The starting design is a nanobody, set against a bacterial JAB domain-containing protein.

Target sequence: MRETAVVIGSDGQVLYWHAPLKRTMVAIPDTRALWDVLWQHREQLLGVAHTHPGIPAPSQEDLTTFAACEAGLGRRLKWWILTADRARCFAWKGPEKLTYIGTKAHFATWMAELRHRSASLGEQND

Starting nanobody: QVQLQESGGGLVQAGGSLRLSCAASGSLRGIDYLGWYRQAPGKEREQVAGILFGIFPFYADSVKGRFTISRDNDTVYLQMNSLKPEDTAVYYCAAFRVSTSLGFRRKWYWGQGTQVTVSS

The predicted pose of the binder on its target:
């Protein structure tokens, strides 16, 4: 499984597929490219989703990324973490605490595509 | 507990340069972000520059190409060249930490600010 991310607009549309080539990590790789897209679309962002191989919870690197991006953007985002069979959404509530805010019952079409892009069997052809 | 102290502000003519410093006292263990913000009279505080992910600088569009952020151990610098009157503001150093072991909490630390005034 390769870590893969998607940037989601305020209307629920996909703005950018962030699929770094030939890397596997527990954090979002190539964050310069991700940041440039976030900055470009900063008035229309809903959030970012990315994949984990095991547990749908933020790593320390994820927390740093989430917080740094929001600090630089001056905006709150929703942060989804997907595994093969689960999805969790997190958001900062107030200035201090990142809180789980989502349920598995809410699936968008980008969730299935994100999982497909992250899976090693499907990523070579798309 | 981290305390941040800015220095290097002052009065400078347009086109001039200043170098701001932000010294941290206390432990920087666990600090996940260091950056510079500014607030001009009647405006909201805005991001000027930061170091993302500990390794790459980014800049607000209004200062890109003129300002350079850098870090040496526990001190963060902002080199400001080709200063313009619109750069006049109080400049703040800021940091935060966040940890999975602390329930995903984010704690911000702010300096008291240093005044930069650019005359025409």
């Amino acid at each position: 499984m390769r870590e893969t991310a998607v940037v989601i607009g305020s209307d629920g549309q996909v703005l950018y597929w962030h699929a770094p080539l030939k890397r596997t990590m527990v954090a979002i790789p190539d964050t310069r490219a991700l940041w440039d897209v976030l900055w470009q679309h900063r008035e229309q962002l809903l959030g970012v989703a990315h994949t984990h191989p095991g547990i749908p919870a933020p790593s320390q690197e994820d927390l740093t990324t989430f917080a740094a991006c929001e600090a630089g953007l001056g905006r709150r985002l929703k942060w989804w973490i997907l595994t093969a069979d689960r999805a969790r959404c997190f958001a900062w509530k107030g200035p201090e605490k990142l809180t789980y805010i989502g349920t598995k019952a809410h699936f968008a079409t980008w969730m299935a595509e994100l999982r497909h892009r992250s899976a090693s069997l499907g990523e070579q052809n798309d | 507990q981290v305390q941040l102290q800015e220095s290097g502000g002052g009065l400078v003519q347009a086109g001039g340069s200043l170098r701001l410093s932000c010294a941290a006292s206390g432990s920087l263990r666990g600090i996940d972000y260091l950056g510079w913000y500014r607030q001009a009279p009647g405006k909201e505080r805005e991001q000027v520059a930061g170091i993302l992910f500990g390794i790459f600088p980014f800049y607000a569009d209004s200062v890109k190409g003129r300002f350079t952020i850098s870090r040496d151990n526990d001190t963060v610098y902002l080199q400001m060249n080709s200063l313009k009157p619109e750069d006049t503001a109080v400049y703040y150093c800021a940091a935060f930490r966040v940890s999975t072991s602390l329930g995903f909490r984010r704690k911000w630390y702010w300096g008291q600010g240093t005044q930069v005034t650019v005359s025409s």

Numbering runs sequentially along each chain, not by an antibody scheme. The nanobody lies across a largely helical surface. Its CDR2 loop rests phenylalanines and a leucine on the target's Thr31, Arg32, Trp35 and Ala68. CDR3 covers target Leu63, Ala67 and Ala71 and reaches Trp92 and Leu98 in the strands, while CDR1 hydrogen-bonds to target Thr64. Every structure and outcome here comes from a model, and none has been checked by experiment.

## Mutant 1

What happens if we change aspartate 32 to threonine in CDR1, with arginine 105 to lysine and tryptophan 108 to glycine in CDR3?

Prediction: Binding weakens, and no reliable pose emerges. Asp32 had bonded to target Thr64, and Trp108 had covered target Ala71. Glycine cannot replace that ring, a plausible cost.

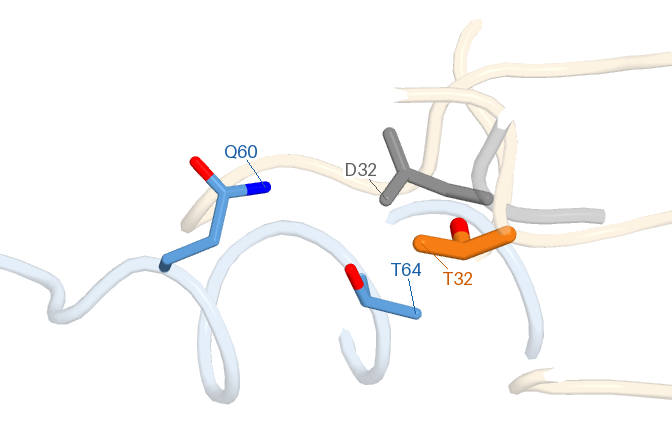
Aspartate 32 to threonine, overlaid on the earlier pose near target Gln60 and Thr64, with the old side chain gray, the new orange and target residues blue. These views use one predicted model apiece and draw its polar contacts as dashes; a bond that most other predictions lack is treated as absent in the text.

## Mutant 2

How about phenylalanine 53 to tyrosine in CDR2 and valine 98 to aspartate in CDR3?

Prediction: Affinity decreases sharply, and the pose is uncertain. Phe53 lay against target Thr31 and Thr65, and Val98 against target Leu63 and Trp92. Burying a charge on that greasy patch is the likelier problem.

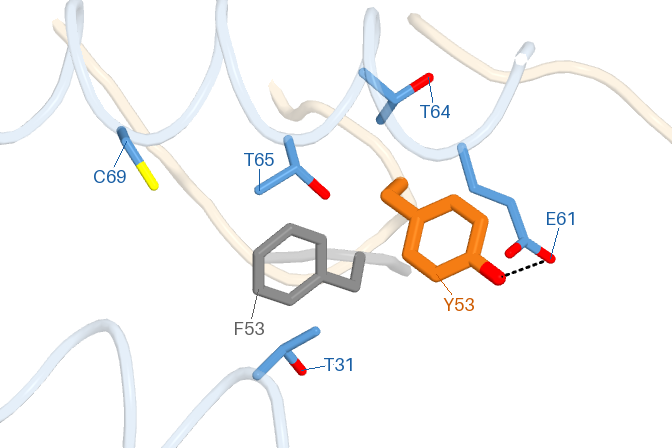
Phenylalanine 53 to tyrosine, with target Thr31, Thr64 and Thr65.

## Mutant 3

Suppose we change phenylalanine 58 to tryptophan in CDR2, with phenylalanine 104 to proline and arginine 106 to tryptophan in CDR3?

Prediction: The mutant binds far more weakly, with no dependable placement. Proline lacks a backbone NH, which may break the pairing of position 104 with target Leu98. The tryptophans may also crowd the interface.

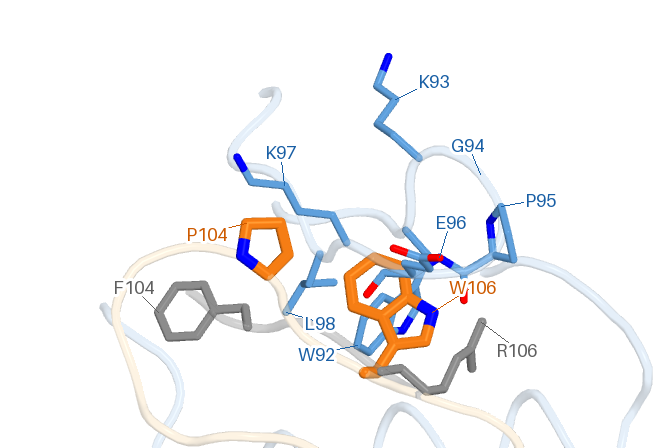
Arginine 106 to tryptophan and phenylalanine 104 to proline, overlaid on the earlier pose beside target Trp92 through Leu98.

## Mutant 4

What follows from tyrosine 33 to phenylalanine in CDR1 and phenylalanine 56 to leucine in CDR2?

Prediction: Binding improves, making this the current lead. Tyr33 only grazed target Ala68, whereas Phe33 settles on target Ala71. Leu56 keeps target Arg32 and trades Thr31 for Trp35. Either nonpolar fit could explain the gain.

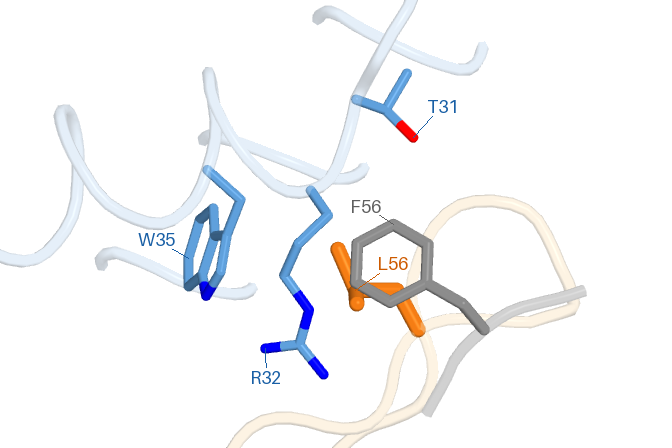
Phenylalanine 56 to leucine, with target Thr31, Arg32 and Trp35.

## Mutant 5

What about phenylalanine 58 to histidine in CDR2, with phenylalanine 104 to valine and arginine 106 to leucine in CDR3?

Prediction: Affinity increases greatly, and all three swaps carry forward. His58 adds a hydrogen bond to target Trp35 and leans on Trp39. Val104 keeps the backbone pairing with target Leu98 and nestles against Leu63, Trp92 and Tyr100. Leu106 touches little but removes a positive charge near target Arg76. Together these seem to outweigh the lost hydrogen bonds of binder residues 32 and 106.

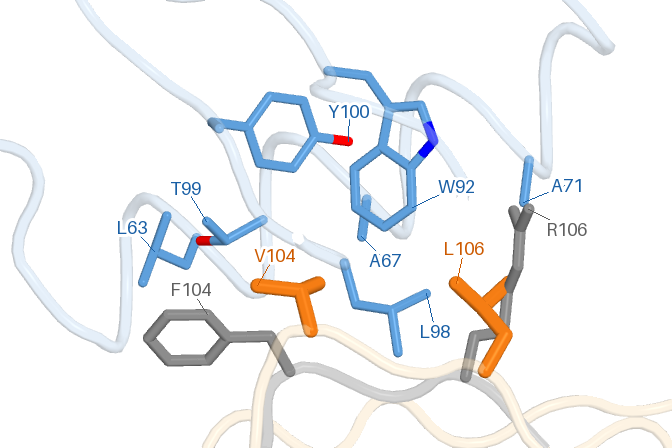
Phenylalanine 104 to valine and arginine 106 to leucine near target Leu63, Trp92 and Leu98, with the old binder overlaid on the new pose.

## Mutant 6

Where do leucine 52 to isoleucine in CDR2, and phenylalanine 96 to tryptophan and leucine 106 to tryptophan in CDR3, take us?

Prediction: Binding is severely impaired, and the pose is unresolved. Leu52 fitted among target Trp35, Ala68 and Cys69, and Phe96 lay on target Ala68 and Ala71. Altered branching or added bulk may spoil these fits.

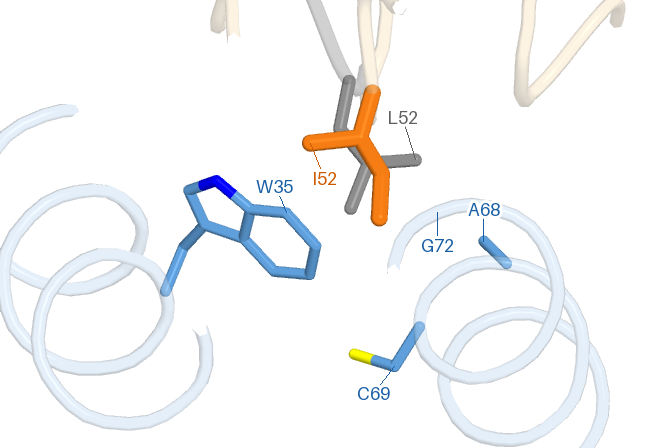
Leucine 52 to isoleucine, with target Trp35, Ala68 and Cys69.

## Mutant 7

What if CDR2 takes leucine 52 to proline and tyrosine 59 to histidine, and CDR3 phenylalanine 96 to valine?

Prediction: Affinity falls steeply. Pro52 retains only target Trp35, His59 loses the backbone bond to target Trp39, and Val96 makes no lasting contact. The interface appears to loosen in several places.

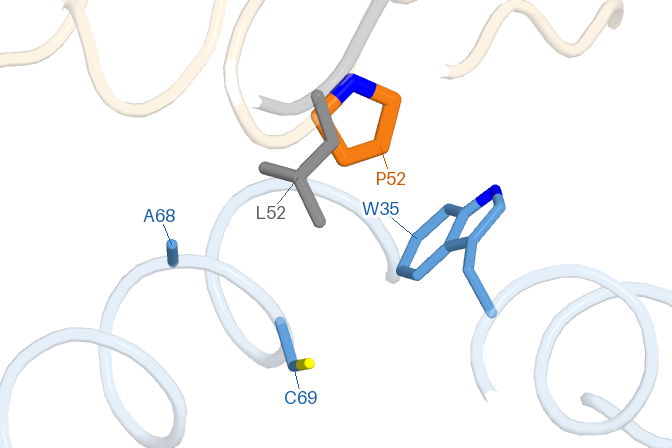
Leucine 52 to proline, with target Trp35, Ala68 and Cys69.

## Mutant 8

And leucine 52 to tyrosine in CDR2, with phenylalanine 96 to valine and glycine 103 to isoleucine in CDR3?

Prediction: This mutant binds much more weakly. Tyr52 keeps leucine's partners and Ile103 gains packing against target Leu98, though Val96 only brushes target Ala71. The contacts alone do not explain so large a loss.

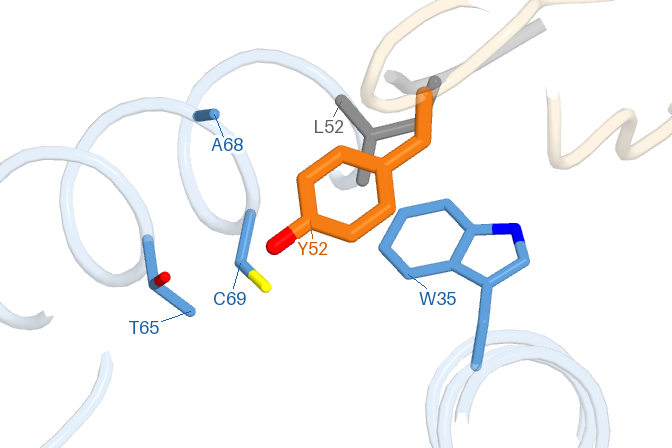
Leucine 52 to tyrosine, with target Trp35, Ala68 and Cys69.

## Mutant 9

How does phenylalanine 53 to tryptophan in CDR2 fare alongside phenylalanine 96 to valine in CDR3?

Prediction: Affinity is about unchanged, so the current lead stays. Trp53 adds target Thr65, while Val96 keeps target Ala71 but loses Ala68. Unless the swaps offset each other, Val96 is probably not the main liability in mutants 7 and 8.

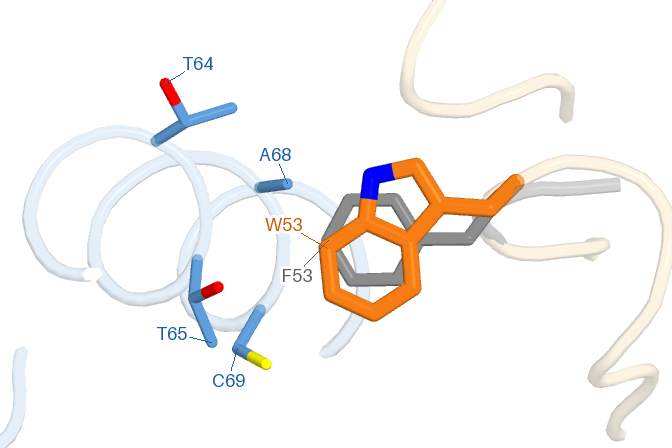
Phenylalanine 53 to tryptophan, with target Thr65 and Ala68.

## Mutant 10

What comes of isoleucine 55 to proline and leucine 56 to phenylalanine in CDR2, plus leucine 106 to glutamine in CDR3?

Prediction: The swaps hurt badly. Pro55 loses a faint contact with target Arg32, and Phe56 gives up target Thr31 and Trp35, although Gln106 reaches target Trp92. Proline may distort CDR2.

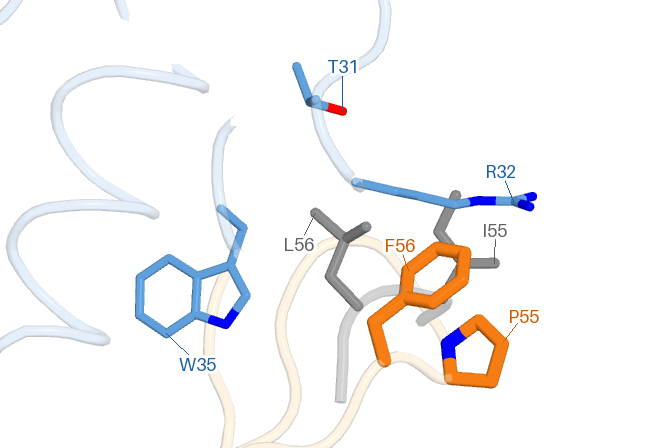
Leucine 56 to phenylalanine and isoleucine 55 to proline, with target Thr31, Arg32 and Trp35.

## Mutant 11

What do we expect from proline 57 to tyrosine and histidine 58 to valine in CDR2, with valine 104 to isoleucine in CDR3?

Prediction: Affinity decreases, and the binder shifts. Tyr57 finds no steady partner, and Val58 cannot hydrogen-bond to target Trp35. Ile104 leaves the target's strands for Thr31, Trp35 and Thr65, suggesting that CDR3 has lost its anchorage.

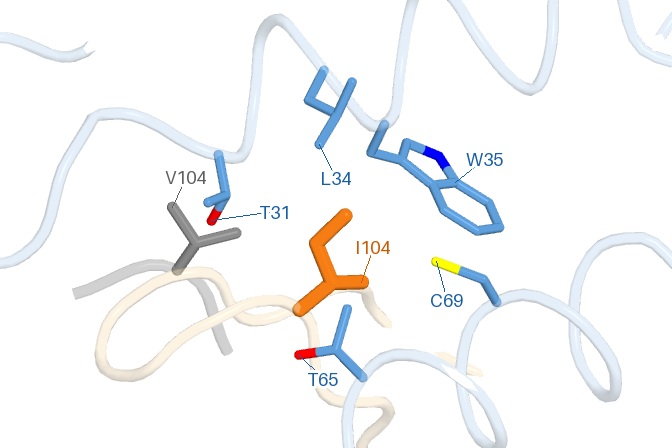
Valine 104 to isoleucine near target Thr31, Trp35 and Thr65, with the old binder overlaid on the new pose.

## Mutant 12

Suppose we combine aspartate 32 to asparagine in CDR1 with leucine 56 to tyrosine and proline 57 to arginine in CDR2?

Prediction: Binding is much weaker, in a displaced pose. Asn32 stays peripheral, and Tyr56 gains hydrogen bonds to target Thr31 and Arg32. Arg57 holds nothing where proline had skimmed target Arg32, so charge repulsion may contribute.

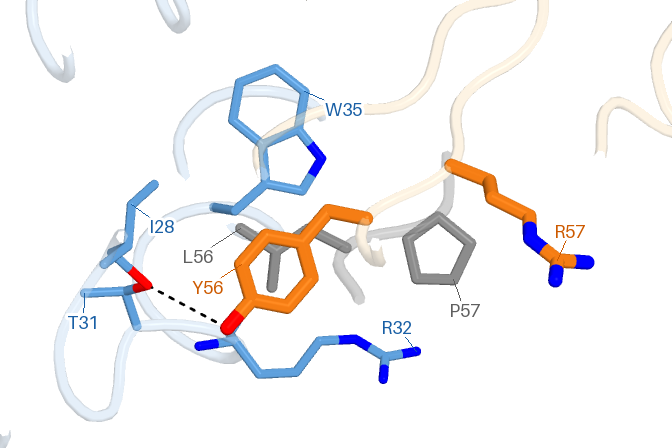
Leucine 56 to tyrosine and proline 57 to arginine, with target Thr31, Arg32 and Trp35.

## Mutant 13

What about aspartate 32 to asparagine in CDR1, isoleucine 55 to arginine in CDR2 and arginine 97 to glutamine in CDR3?

Prediction: The mutant binds more tightly and becomes the current lead. Asn32 and Arg55 touch the target only lightly, and position 97 has no stable contact before or after. The benefit may be indirect: binder Leu52 and Phe53 now reach target Pro29, and Arg55 sits near the oppositely charged target Asp30.

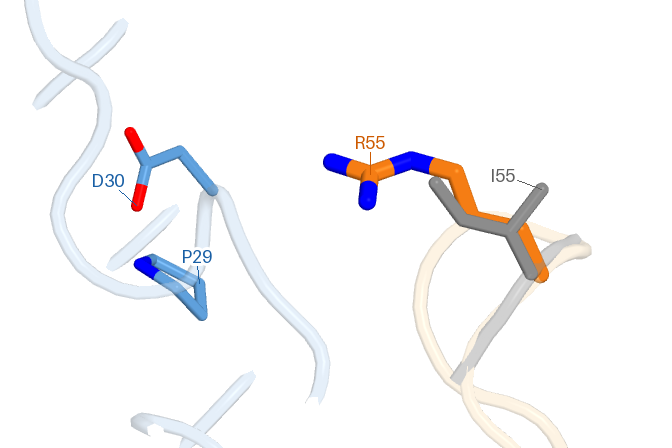
Isoleucine 55 to arginine, with target Pro29 and Asp30.

## Mutant 14

How does CDR2 respond to phenylalanine 53 to valine, leucine 56 to phenylalanine and proline 57 to alanine?

Prediction: Binding stays roughly level, and the swaps are not kept. Val53 loses target Pro29, Thr65 and Ala68, but Phe56 spreads onto target Asp30 and Thr31, and Ala57's backbone bonds to target Arg32. Gains and losses may cancel.

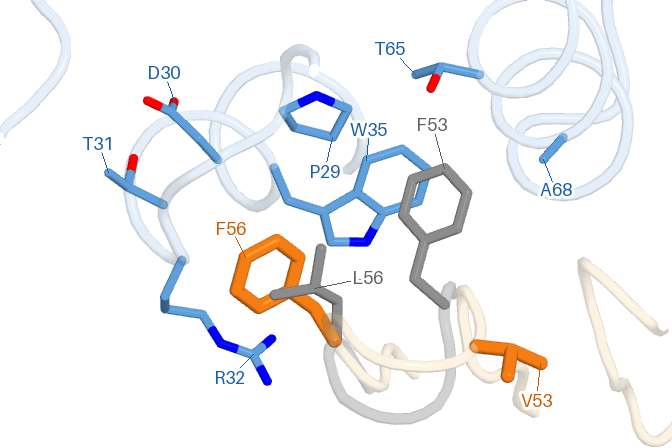
Leucine 56 to phenylalanine and phenylalanine 53 to valine, with target Pro29 through Arg32, Thr65 and Ala68.

## Mutant 15

What results from leucine 56 to tyrosine and tyrosine 59 to lysine in CDR2, with valine 104 to alanine in CDR3?

Prediction: Binding is impaired. Tyr56 bonds to the backbone of target Asp30, and Lys59 preserves the backbone bond to target Trp39. Ala104 trades target Trp92 for Tyr100, perhaps underfilling that patch.

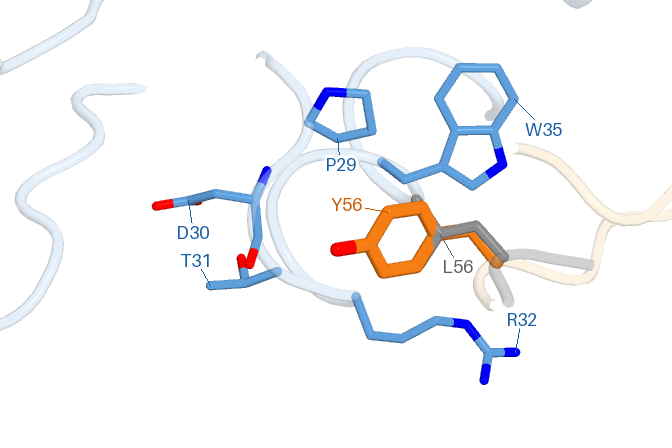
Leucine 56 to tyrosine, with target Pro29, Asp30 and Trp35.

## Mutant 16

What happens with phenylalanine 33 to tryptophan in CDR1 and leucine 52 to tryptophan in CDR2?

Prediction: Affinity drops markedly. Trp33 loses target Ala71 and Gly72, while Trp52 extends to target Gly72 and Leu73 but leaves Pro29. Binder Phe53 and Phe96 also shed contacts, as though the larger rings prop the surfaces apart.

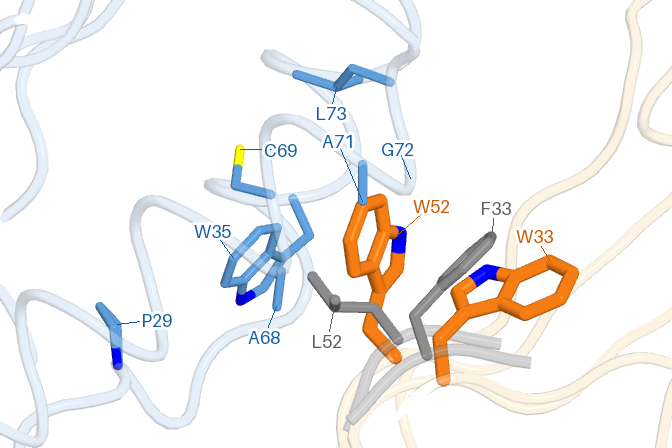
Leucine 52 to tryptophan and phenylalanine 33 to tryptophan, with target Trp35, Ala68, Ala71 and Gly72.

## Mutant 17

What about asparagine 32 to threonine and phenylalanine 33 to tyrosine in CDR1, with threonine 100 to leucine in CDR3?

Prediction: Affinity is little changed, and the current lead stands. Thr32 gains packing on target Ala68, Leu100 reaches target Leu63, and binder Asp61 forms a salt bridge with target Arg42. In apparent exchange, Tyr33 loses target Ala71, and the hydrogen bonds to target Gln60 and Trp35 disappear.

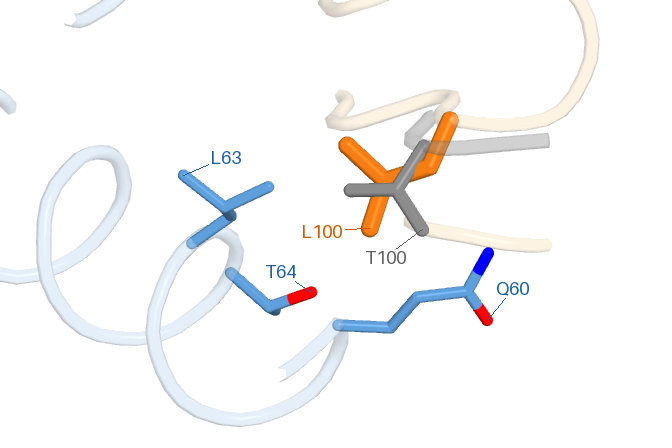
Threonine 100 to leucine, with target Gln60, Leu63 and Thr64.

## The best design and its lessons

Mutant 13 is the best overall, carrying the swaps of mutants 4 and 5 along with its own. It is predicted to bind far more tightly than the start, with a confidently modelled interface.

Final sequence: QVQLQESGGGLVQAGGSLRLSCAASGSLRGINFLGWYRQAPGKEREQVAGILFGRLPHYADSVKGRFTISRDNDTVYLQMNSLKPEDTAVYYCAAFQVSTSLGVRLKWYWGQGTQVTVSS

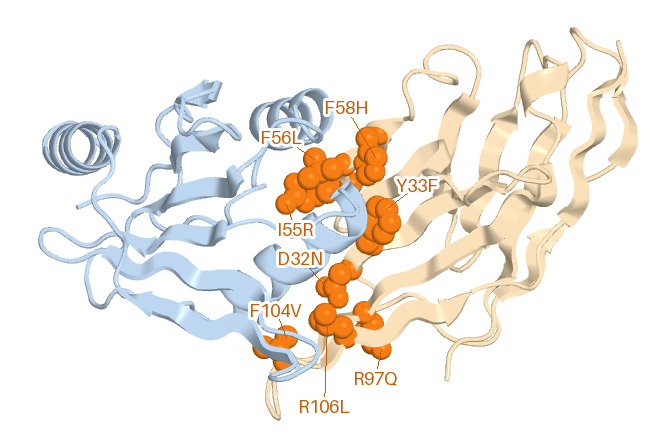
The final complex, with the target pale blue, the binder pale orange and side chains that differ from the start as orange spheres.

Because swaps always came in groups, lessons about single positions remain inferences. The predictions favor a close, mostly nonpolar fit. In CDR2, that means leucine at 52 among target Pro29, Trp35, Ala68 and Cys69, leucine at 56 against target Arg32 and Trp35, and histidine at 58 bonding to target Trp35. Phenylalanines at binder 33 and 96, with Trp108, cover the small residues around target Ala71, although positions 53 and 96 can accept other hydrophobic side chains. CDR3 does best with compact aliphatic residues, Val98, Val104 and Leu106, over target Leu63, Ala67 and Trp92. Backbone bonds from binder 59 and 100 reach target Trp39 and Gln60, and polar residues suit the rim at binder 32 and 55.

The predictions disfavor replacing binder Leu52, placing a charge at 98, tryptophan at 33 or 106, tyrosine at 56, and new prolines in the contact loops. Extra contacts do not by themselves raise predicted affinity, especially when the neighboring residues lose theirs.